# Reshaping a minibinder for a Leptospira HTH domain protein

The target, an HTH domain protein from Leptospira interrogans: MRADRLLSILLQLQAKGRISSRDLAKKLEVSERTIHRDMEALSASGIPVFAERGSKGGWELSEGYRTNLTGMKKEEIFSMILTSSTRIASDLGRKKI

The starting design, an 87-residue minibinder: HILRPLYTLGKAFYAILELAEDDPEDVEFIKKNIKYFHEILKILGIDTSKVDKILEELEKSTDIKETFRIAIEFMEKFIDIIEKAMQ

Here is the predicted structure of the unmutated complex.
Amino acid sequence: MRADRLLSILLQLQAKGRISSRDLAKKLEVSERTIHRDMEALSASGIPVFAERGSKGGWELSEGYRTNLTGMKKEEIFSMILTSSTRIASDLGRKKI
Amino acid sequence: HILRPLYTLGKAFYAILELAEDDPEDVEFIKKNIKYFHEILKILGIDTSKVDKILEELEKSTDIKETFRIAIEFMEKFIDIIEKAMQ
């Protein structure tokens, strides 16, 4: 269970709202079983990830938790974290509109 | 205000550090992210004296178990600092 993968899952859920295990597994180059295990671990640690029922299952953060994360624009978060990777900050800035 | 999102992100990163397995490939990822949390405090004009020594210890660490332990200590202090600044 990798720390960088767990953070990537959190940021994907924050950005996209709802993402399937299949889409996450493809993006992160792991199995769907690995994604399910990661989600169970995140949930057990108090990060409120939930599986939605329906014709297209998916994962999402609770609305209140996601709202706390999105109280800042993505550009502001990455601008403040400021990385040697200016590519990430540039990408977020370009998605402004 | 920007302190609430930082508090939430800080708690999330703390939880991720406690969940993660000891993988030596995460040493640089951890150091990079802790340095960012430290720089955020400086940009916000918040006193970093409680975490300056902890950052120095982290930068010298090379063992993954030691790196995780020091990073967790840093994030505990970071969360406390942000929480108090939110008052």

At the start, the binder's first two helices and the loop between them covered a largely nonpolar site. One side included target Ala3, Leu6, Leu7 and Leu42, with charged Arg2 and Asp4 nearby. The other ran from target Tyr65 to Thr83. Every structure and outcome here was computed, and none was measured.

Each trial altered the best design so far, called the baseline.

## Leu19 to Phe, Phe29 to Tyr and Ile43 to Val

With these changes in place, the binder was predicted to underperform the baseline. No reliable pose emerged. Binder Leu19 had rested on target Leu6, Ala41, Leu42 and Ser45, Phe29 had covered Ala3, Asp4 and Leu7, and Ile43 had grazed Met80. Extra bulk at 19 or 29 may have caused crowding, but the effects could not be separated.

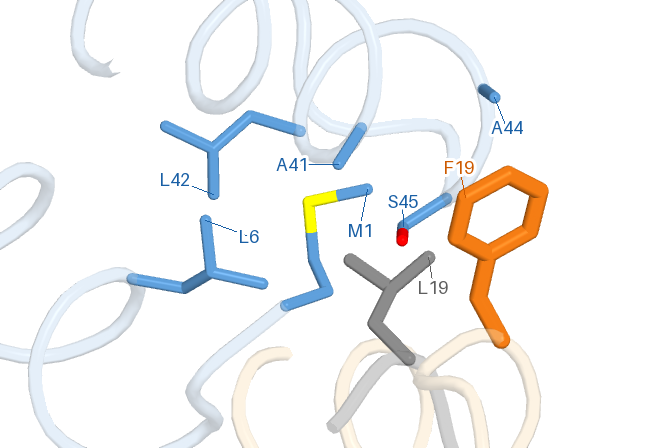
Leu19 to Phe near target Leu6, Ala41, Leu42 and Ser45, with the old side chain gray, the new one orange and target residues blue. The close-ups each come from a single predicted structure, whose polar contacts are dashed; the text goes by what most predictions agree on, which may be fewer bonds.

## Phe29 to Leu

As a result of this change, predicted affinity fell. The complex again lacked a dependable pose. Leucine is nonpolar too, so the second helix probably needed the broad, flat ring of Phe29 to cover target Ala3, Asp4 and Leu7.

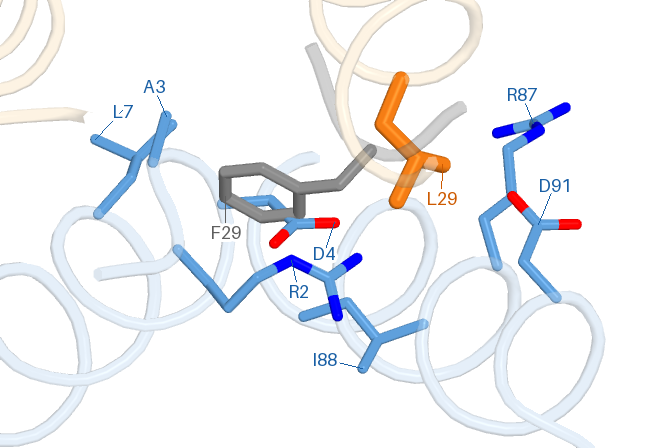
Phe29 to Leu near target Ala3, Asp4 and Leu7.

## Glu25 to Asp and Ile40 to Val

Following these changes, modelled binding was essentially unchanged, and the baseline stayed. In the binder's loop, shorter Asp25 only brushed target Arg2, where Glu25 had formed a salt bridge. Val40 lost isoleucine's contact with target Met80, and binder Ala15 slipped off target Ile47. None of these contacts seemed essential.

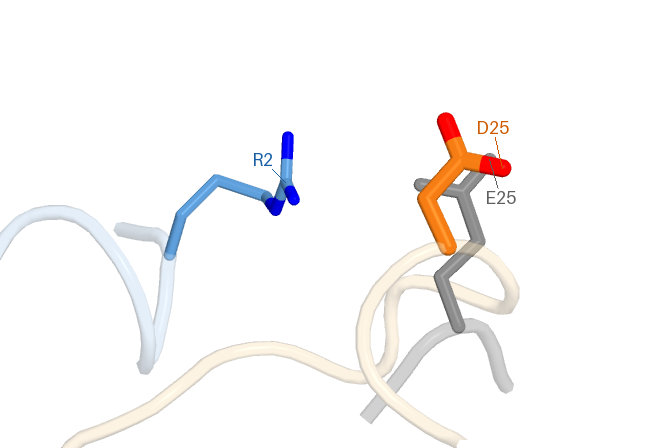
Glu25 to Asp beside target Arg2.

## Lys32 to Arg

With Arg32 in place, the binder was predicted to roughly match the baseline, and the change was dropped. Lys32, on the second helix, had leaned on target Thr83. Arginine kept the positive charge but only skimmed Thr83 and Ser84, apparently gaining little from its larger head group.

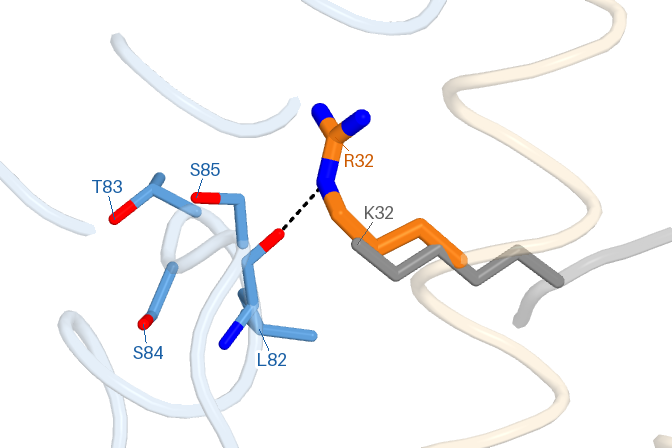
Lys32 to Arg beside target Thr83 and Ser84.

## Tyr36 to His

As a result of this change, the binder gained predicted affinity, and His36 joined the baseline. Tyr36, on the second helix, had touched target Ile81 and Thr83 and hydrogen bonded to the Thr83 backbone. Histidine sat against Met80 instead, while binder Ile2 picked up target Glu75 and Ala15 lost Ile47. The smaller ring may have let this side settle more comfortably.

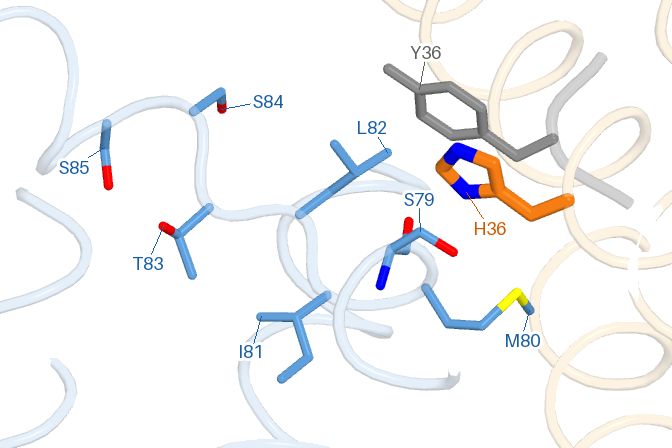
Tyr36 to His near target Met80, Ile81 and Thr83.

## Arg4 to Met and Ala15 to Ile

Following these first-helix changes, the complex showed improved binding in the prediction, and both were kept. Binder Met4 lay against target Asn68, as arginine had. Ala15 had hardly reached target Ser45 and Ile47, whereas Ile15 packed against both. Filling that gap with a nonpolar side chain is a plausible explanation, though neither change was tried alone.

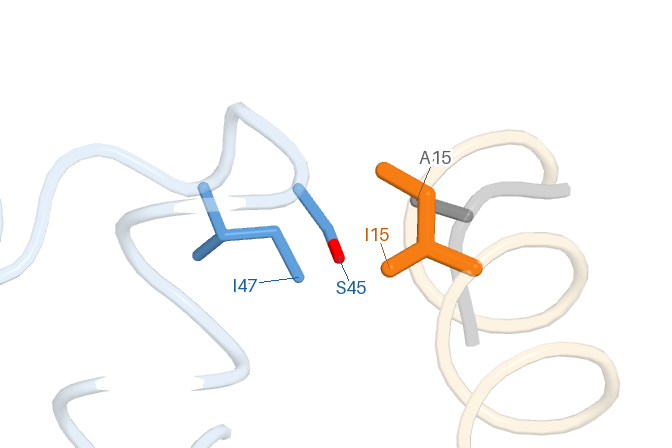
Ala15 to Ile beside target Ser45 and Ile47.

## His1 to Ser, His36 to Lys and Ile40 to Ala

With these changes in place, the binder was predicted to outperform the baseline, and all were carried forward. Neither residue at binder position 1 made lasting target contact. His36, by now touching target Met80 and Ser84 and hydrogen bonding to the Met80 backbone, gave way to a lysine resting on Thr83. Ile40 had been meeting target Ile77 and Ile81, while alanine only grazed Met80. These mostly thinner contacts do not explain the gain.

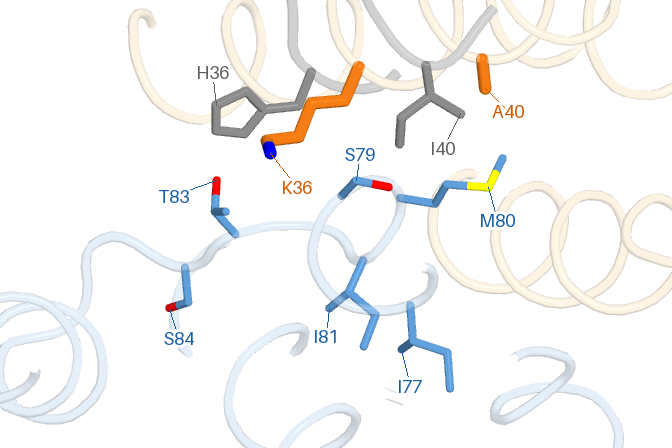
His36 to Lys and Ile40 to Ala near target Ile77, Met80, Ile81 and Thr83.

## Pro5 to Gln

As a result of this change, predicted affinity dropped sharply. Pro5, early in the binder's first helix, had sat against target Gly71. Glutamine met Asn68 instead, and the pose shifted, pulling binder Met4 off Asn68 and Leu9 off Leu69. Glycine leaves the target backbone exposed, and proline's compact ring probably fitted against it unusually well.

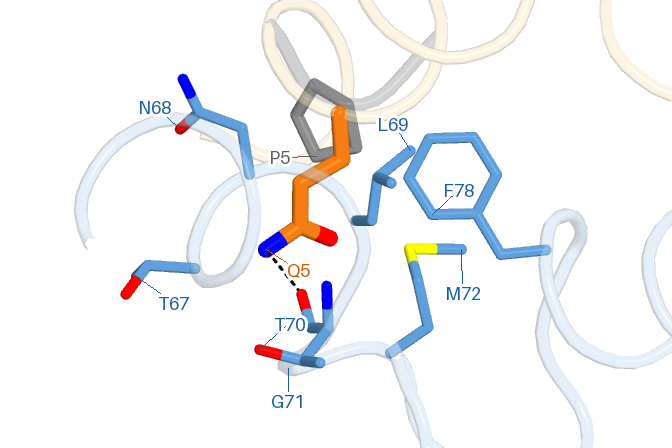
Pro5 to Gln near target Asn68, Leu69 and Gly71.

## Ile16 to Val, Asp23 to Glu and Phe37 to Tyr

Following these changes, modelled binding was severely impaired. Binder Val16 still reached target Ala3, Leu6 and Leu7. Glu23 traded aspartate's salt bridge with target Arg2 for packing and a hydrogen bond to the backbone of Met1, and Tyr37 lost phenylalanine's contact with Leu82. The pose moved too, again breaking the contacts with target Asn68 and Leu69. No single change could be blamed.

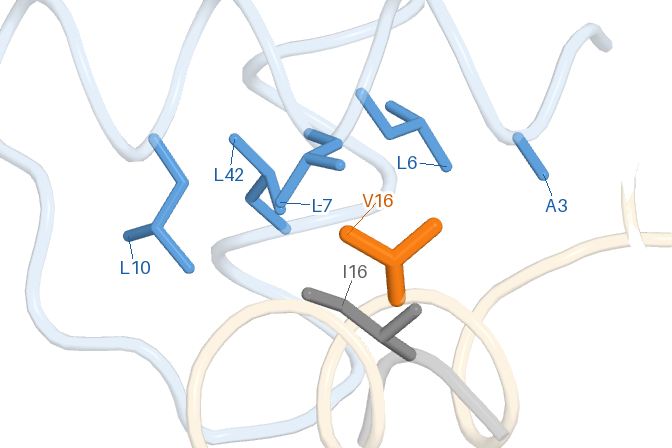
Ile16 to Val near target Ala3, Leu6 and Leu7.

## Glu21 to Pro

With Pro21 in place, the binder was predicted to fall far short of the baseline. No trustworthy pose was found. Glu21, at the end of the first helix, had touched target Met1 and hydrogen bonded with its backbone. Proline lacks a backbone NH and restricts the chain, so it may have distorted the helix end and the following loop.

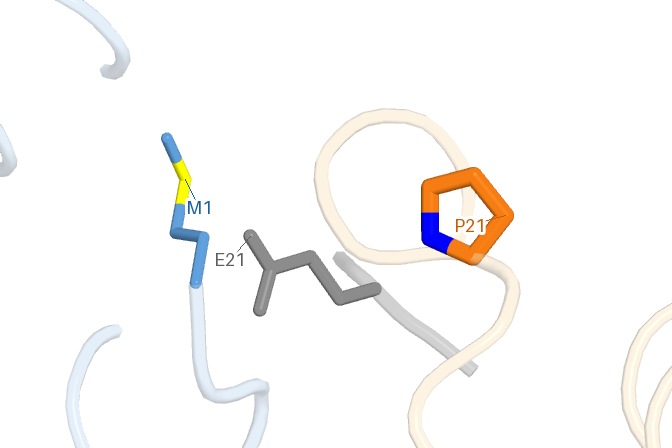
Glu21 to Pro beside target Met1.

## Leu6 to Val, Ile15 to Leu and Phe37 to Leu

As a result of these changes, much of the predicted affinity was lost. Binder position 6 switched from target Met80 to Ile77. Leu15 kept target Ile47 but lost Ser45, and Leu37 only brushed Ile81, where phenylalanine had rested on Leu82. All three remained nonpolar, which suggests that size and shape mattered, without showing at which position.

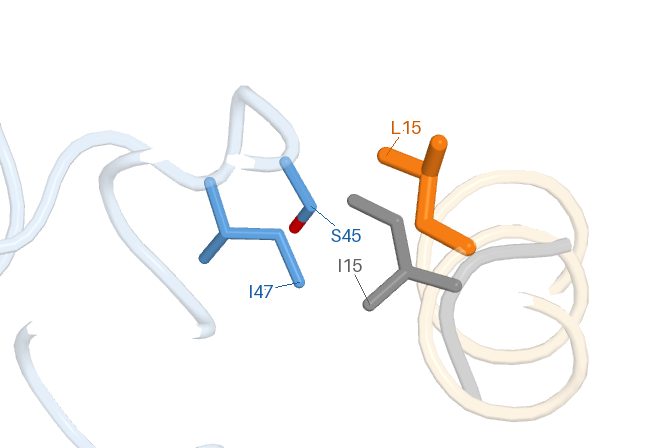
Ile15 to Leu beside target Ser45 and Ile47.

## Glu21 to Gln

Following this change, computed binding improved, and Gln21 entered the baseline. Glutamine gave up the bonds to target Met1 and made no stable target contact, but its neighbors rearranged. Binder Leu19 gained a backbone hydrogen bond to target Arg2, Ala20 settled against Arg2, and Glu25 moved onto Met1. Glu25 and Asp26 both lost their salt bridges with Arg2.

Removing a charge may have allowed a better fit around the start of the target chain. The result also suggests that proline's trouble here went beyond losing Met1.

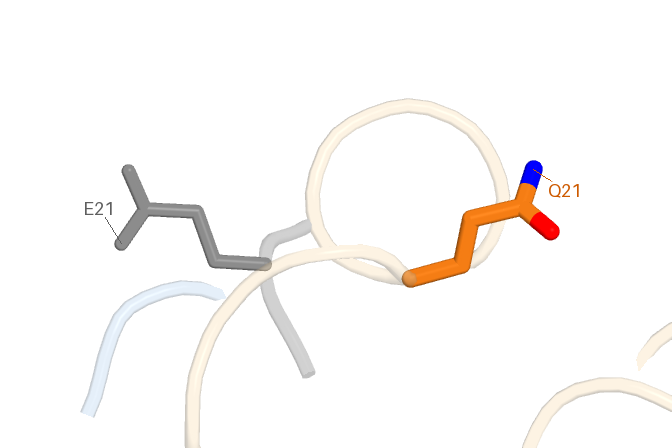
Glu21 to Gln, with the old binder laid onto the new pose and no target residue close enough to draw.

## Ile16 to Tyr

With Tyr16 in place, the binder was predicted to perform far below the baseline. It had no convincing pose. Ile16, on the first helix, had nestled among target Ala3, Leu6 and Leu7, a nonpolar patch probably too tight for a large ring carrying a hydroxyl.

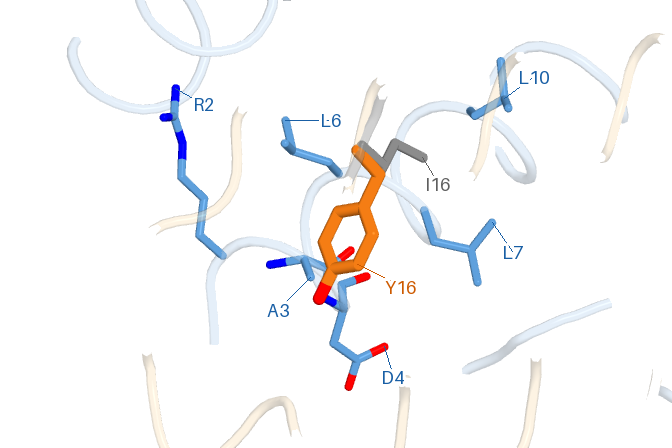
Ile16 to Tyr near target Ala3, Leu6 and Leu7, with the variant laid onto the earlier design's pose.

## Pro5 to Val

As a result of this change, predicted affinity fell steeply. Binder Pro5 had covered target Gly71 and Met72, while valine hardly touched even Asn68. At the other end, binder Leu19 and Ala20 lost their hold on target Arg2, and the Glu25 and Asp26 salt bridges returned. Since both polar glutamine and nonpolar valine fared badly, proline's shape or rigidity probably mattered most.

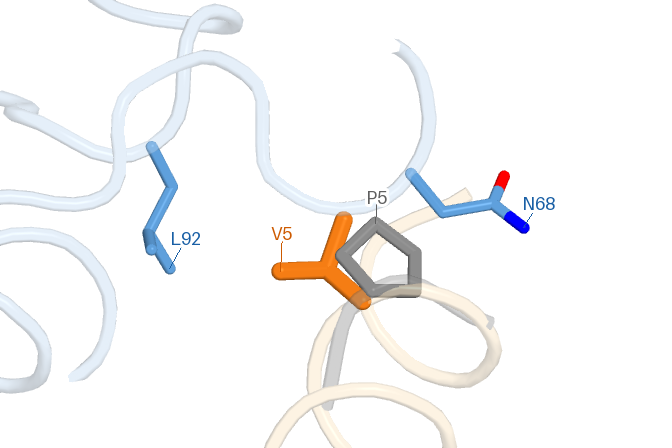
Pro5 to Val near target Asn68 and Leu92, with the old binder laid onto the new pose.

## Glu25 to Thr and Phe29 to Asp

Following these changes, the modelled complex bound far more weakly. Binder Glu25 had been hydrogen bonding to the backbone of target Arg2, Ala3 and Asp4, where a carboxylate can satisfy free NH groups at the start of a helix. Short, neutral threonine only grazed Met1. Asp29 lost the ring's packing on target Ala3, Asp4 and Leu7 and put a negative charge near Asp4. Either change could have been costly.

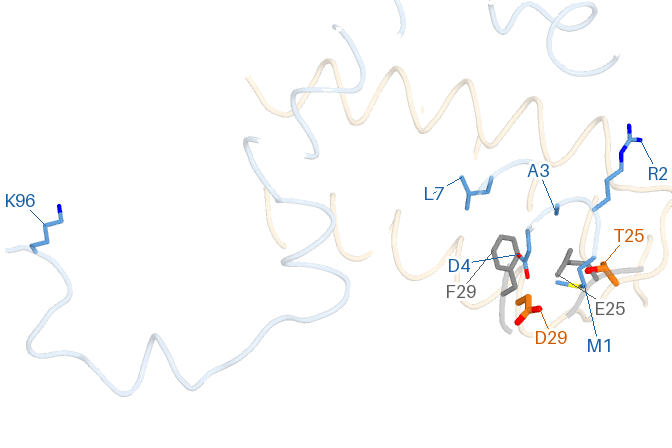
Glu25 to Thr and Phe29 to Asp near target Met1, Arg2, Ala3, Asp4 and Leu7.

## Leu19 to Ile

With Ile19 in place, the binder was predicted to be about level with the baseline, so leucine stayed. Isoleucine kept target Leu6, Ala41 and Leu42 and added Ser45, but lost the backbone hydrogen bond to Arg2. This patch seemed to accept either aliphatic shape.

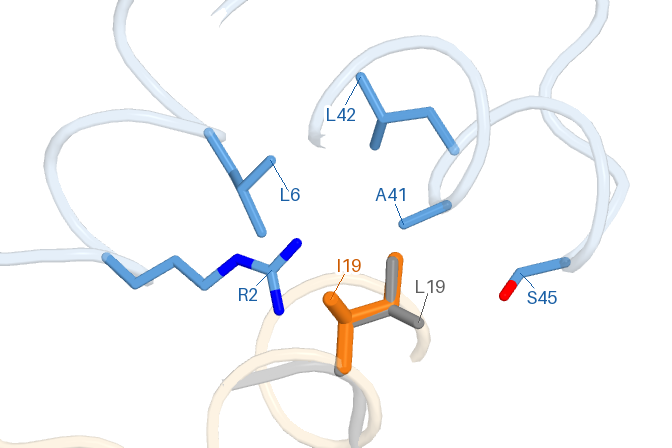
Leu19 to Ile near target Arg2, Leu6, Ala41, Leu42 and Ser45.

## The best design

The best design came from the Glu21 to Gln trial: SILMPLYTLGKAFYIILELAQDDPEDVEFIKKNIKKFHEALKILGIDTSKVDKILEELEKSTDIKETFRIAIEFMEKFIDIIEKAMQ

It carried Ser1, Met4, Ile15, Gln21, Lys36 and Ala40. Its predicted binding was far better than the starting design's, and its interface was modelled with confidence.

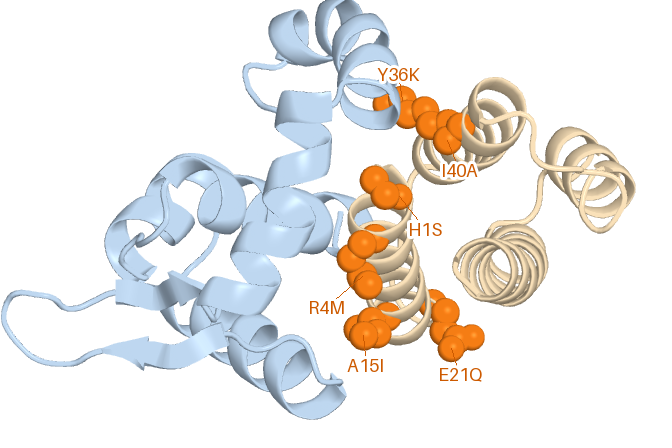
The final complex, with the target pale blue, the binder pale orange and side chains that differ from the start as orange spheres.

## What this target wants from a binder

The predictions favor a closely fitted nonpolar face. Around target Ala3, Leu6, Leu7 and Leu42, that means isoleucine at binder position 16, leucine or isoleucine at 19, and phenylalanine at 29. Ile15 extends the face to target Ser45 and Ile47, though its benefit was never isolated. On the other side, they favor proline at binder position 5 against target Gly71 and Met72, with Ile2, Leu6, Thr8 and Leu9 packing nearby.

At the start of the target chain, the favored arrangement has binder Asp23 paired with Arg2, Glu25 bonded to the backbone, and neutral glutamine at 21. Second-helix positions 32, 36 and 40 appear more forgiving.

The predictions argue against replacing Pro5, or placing tyrosine at 16, proline at 21 or leucine at 29. An acid facing target Asp4 also looks risky. Extra salt bridges to target Arg2 did not by themselves bring better predicted binding.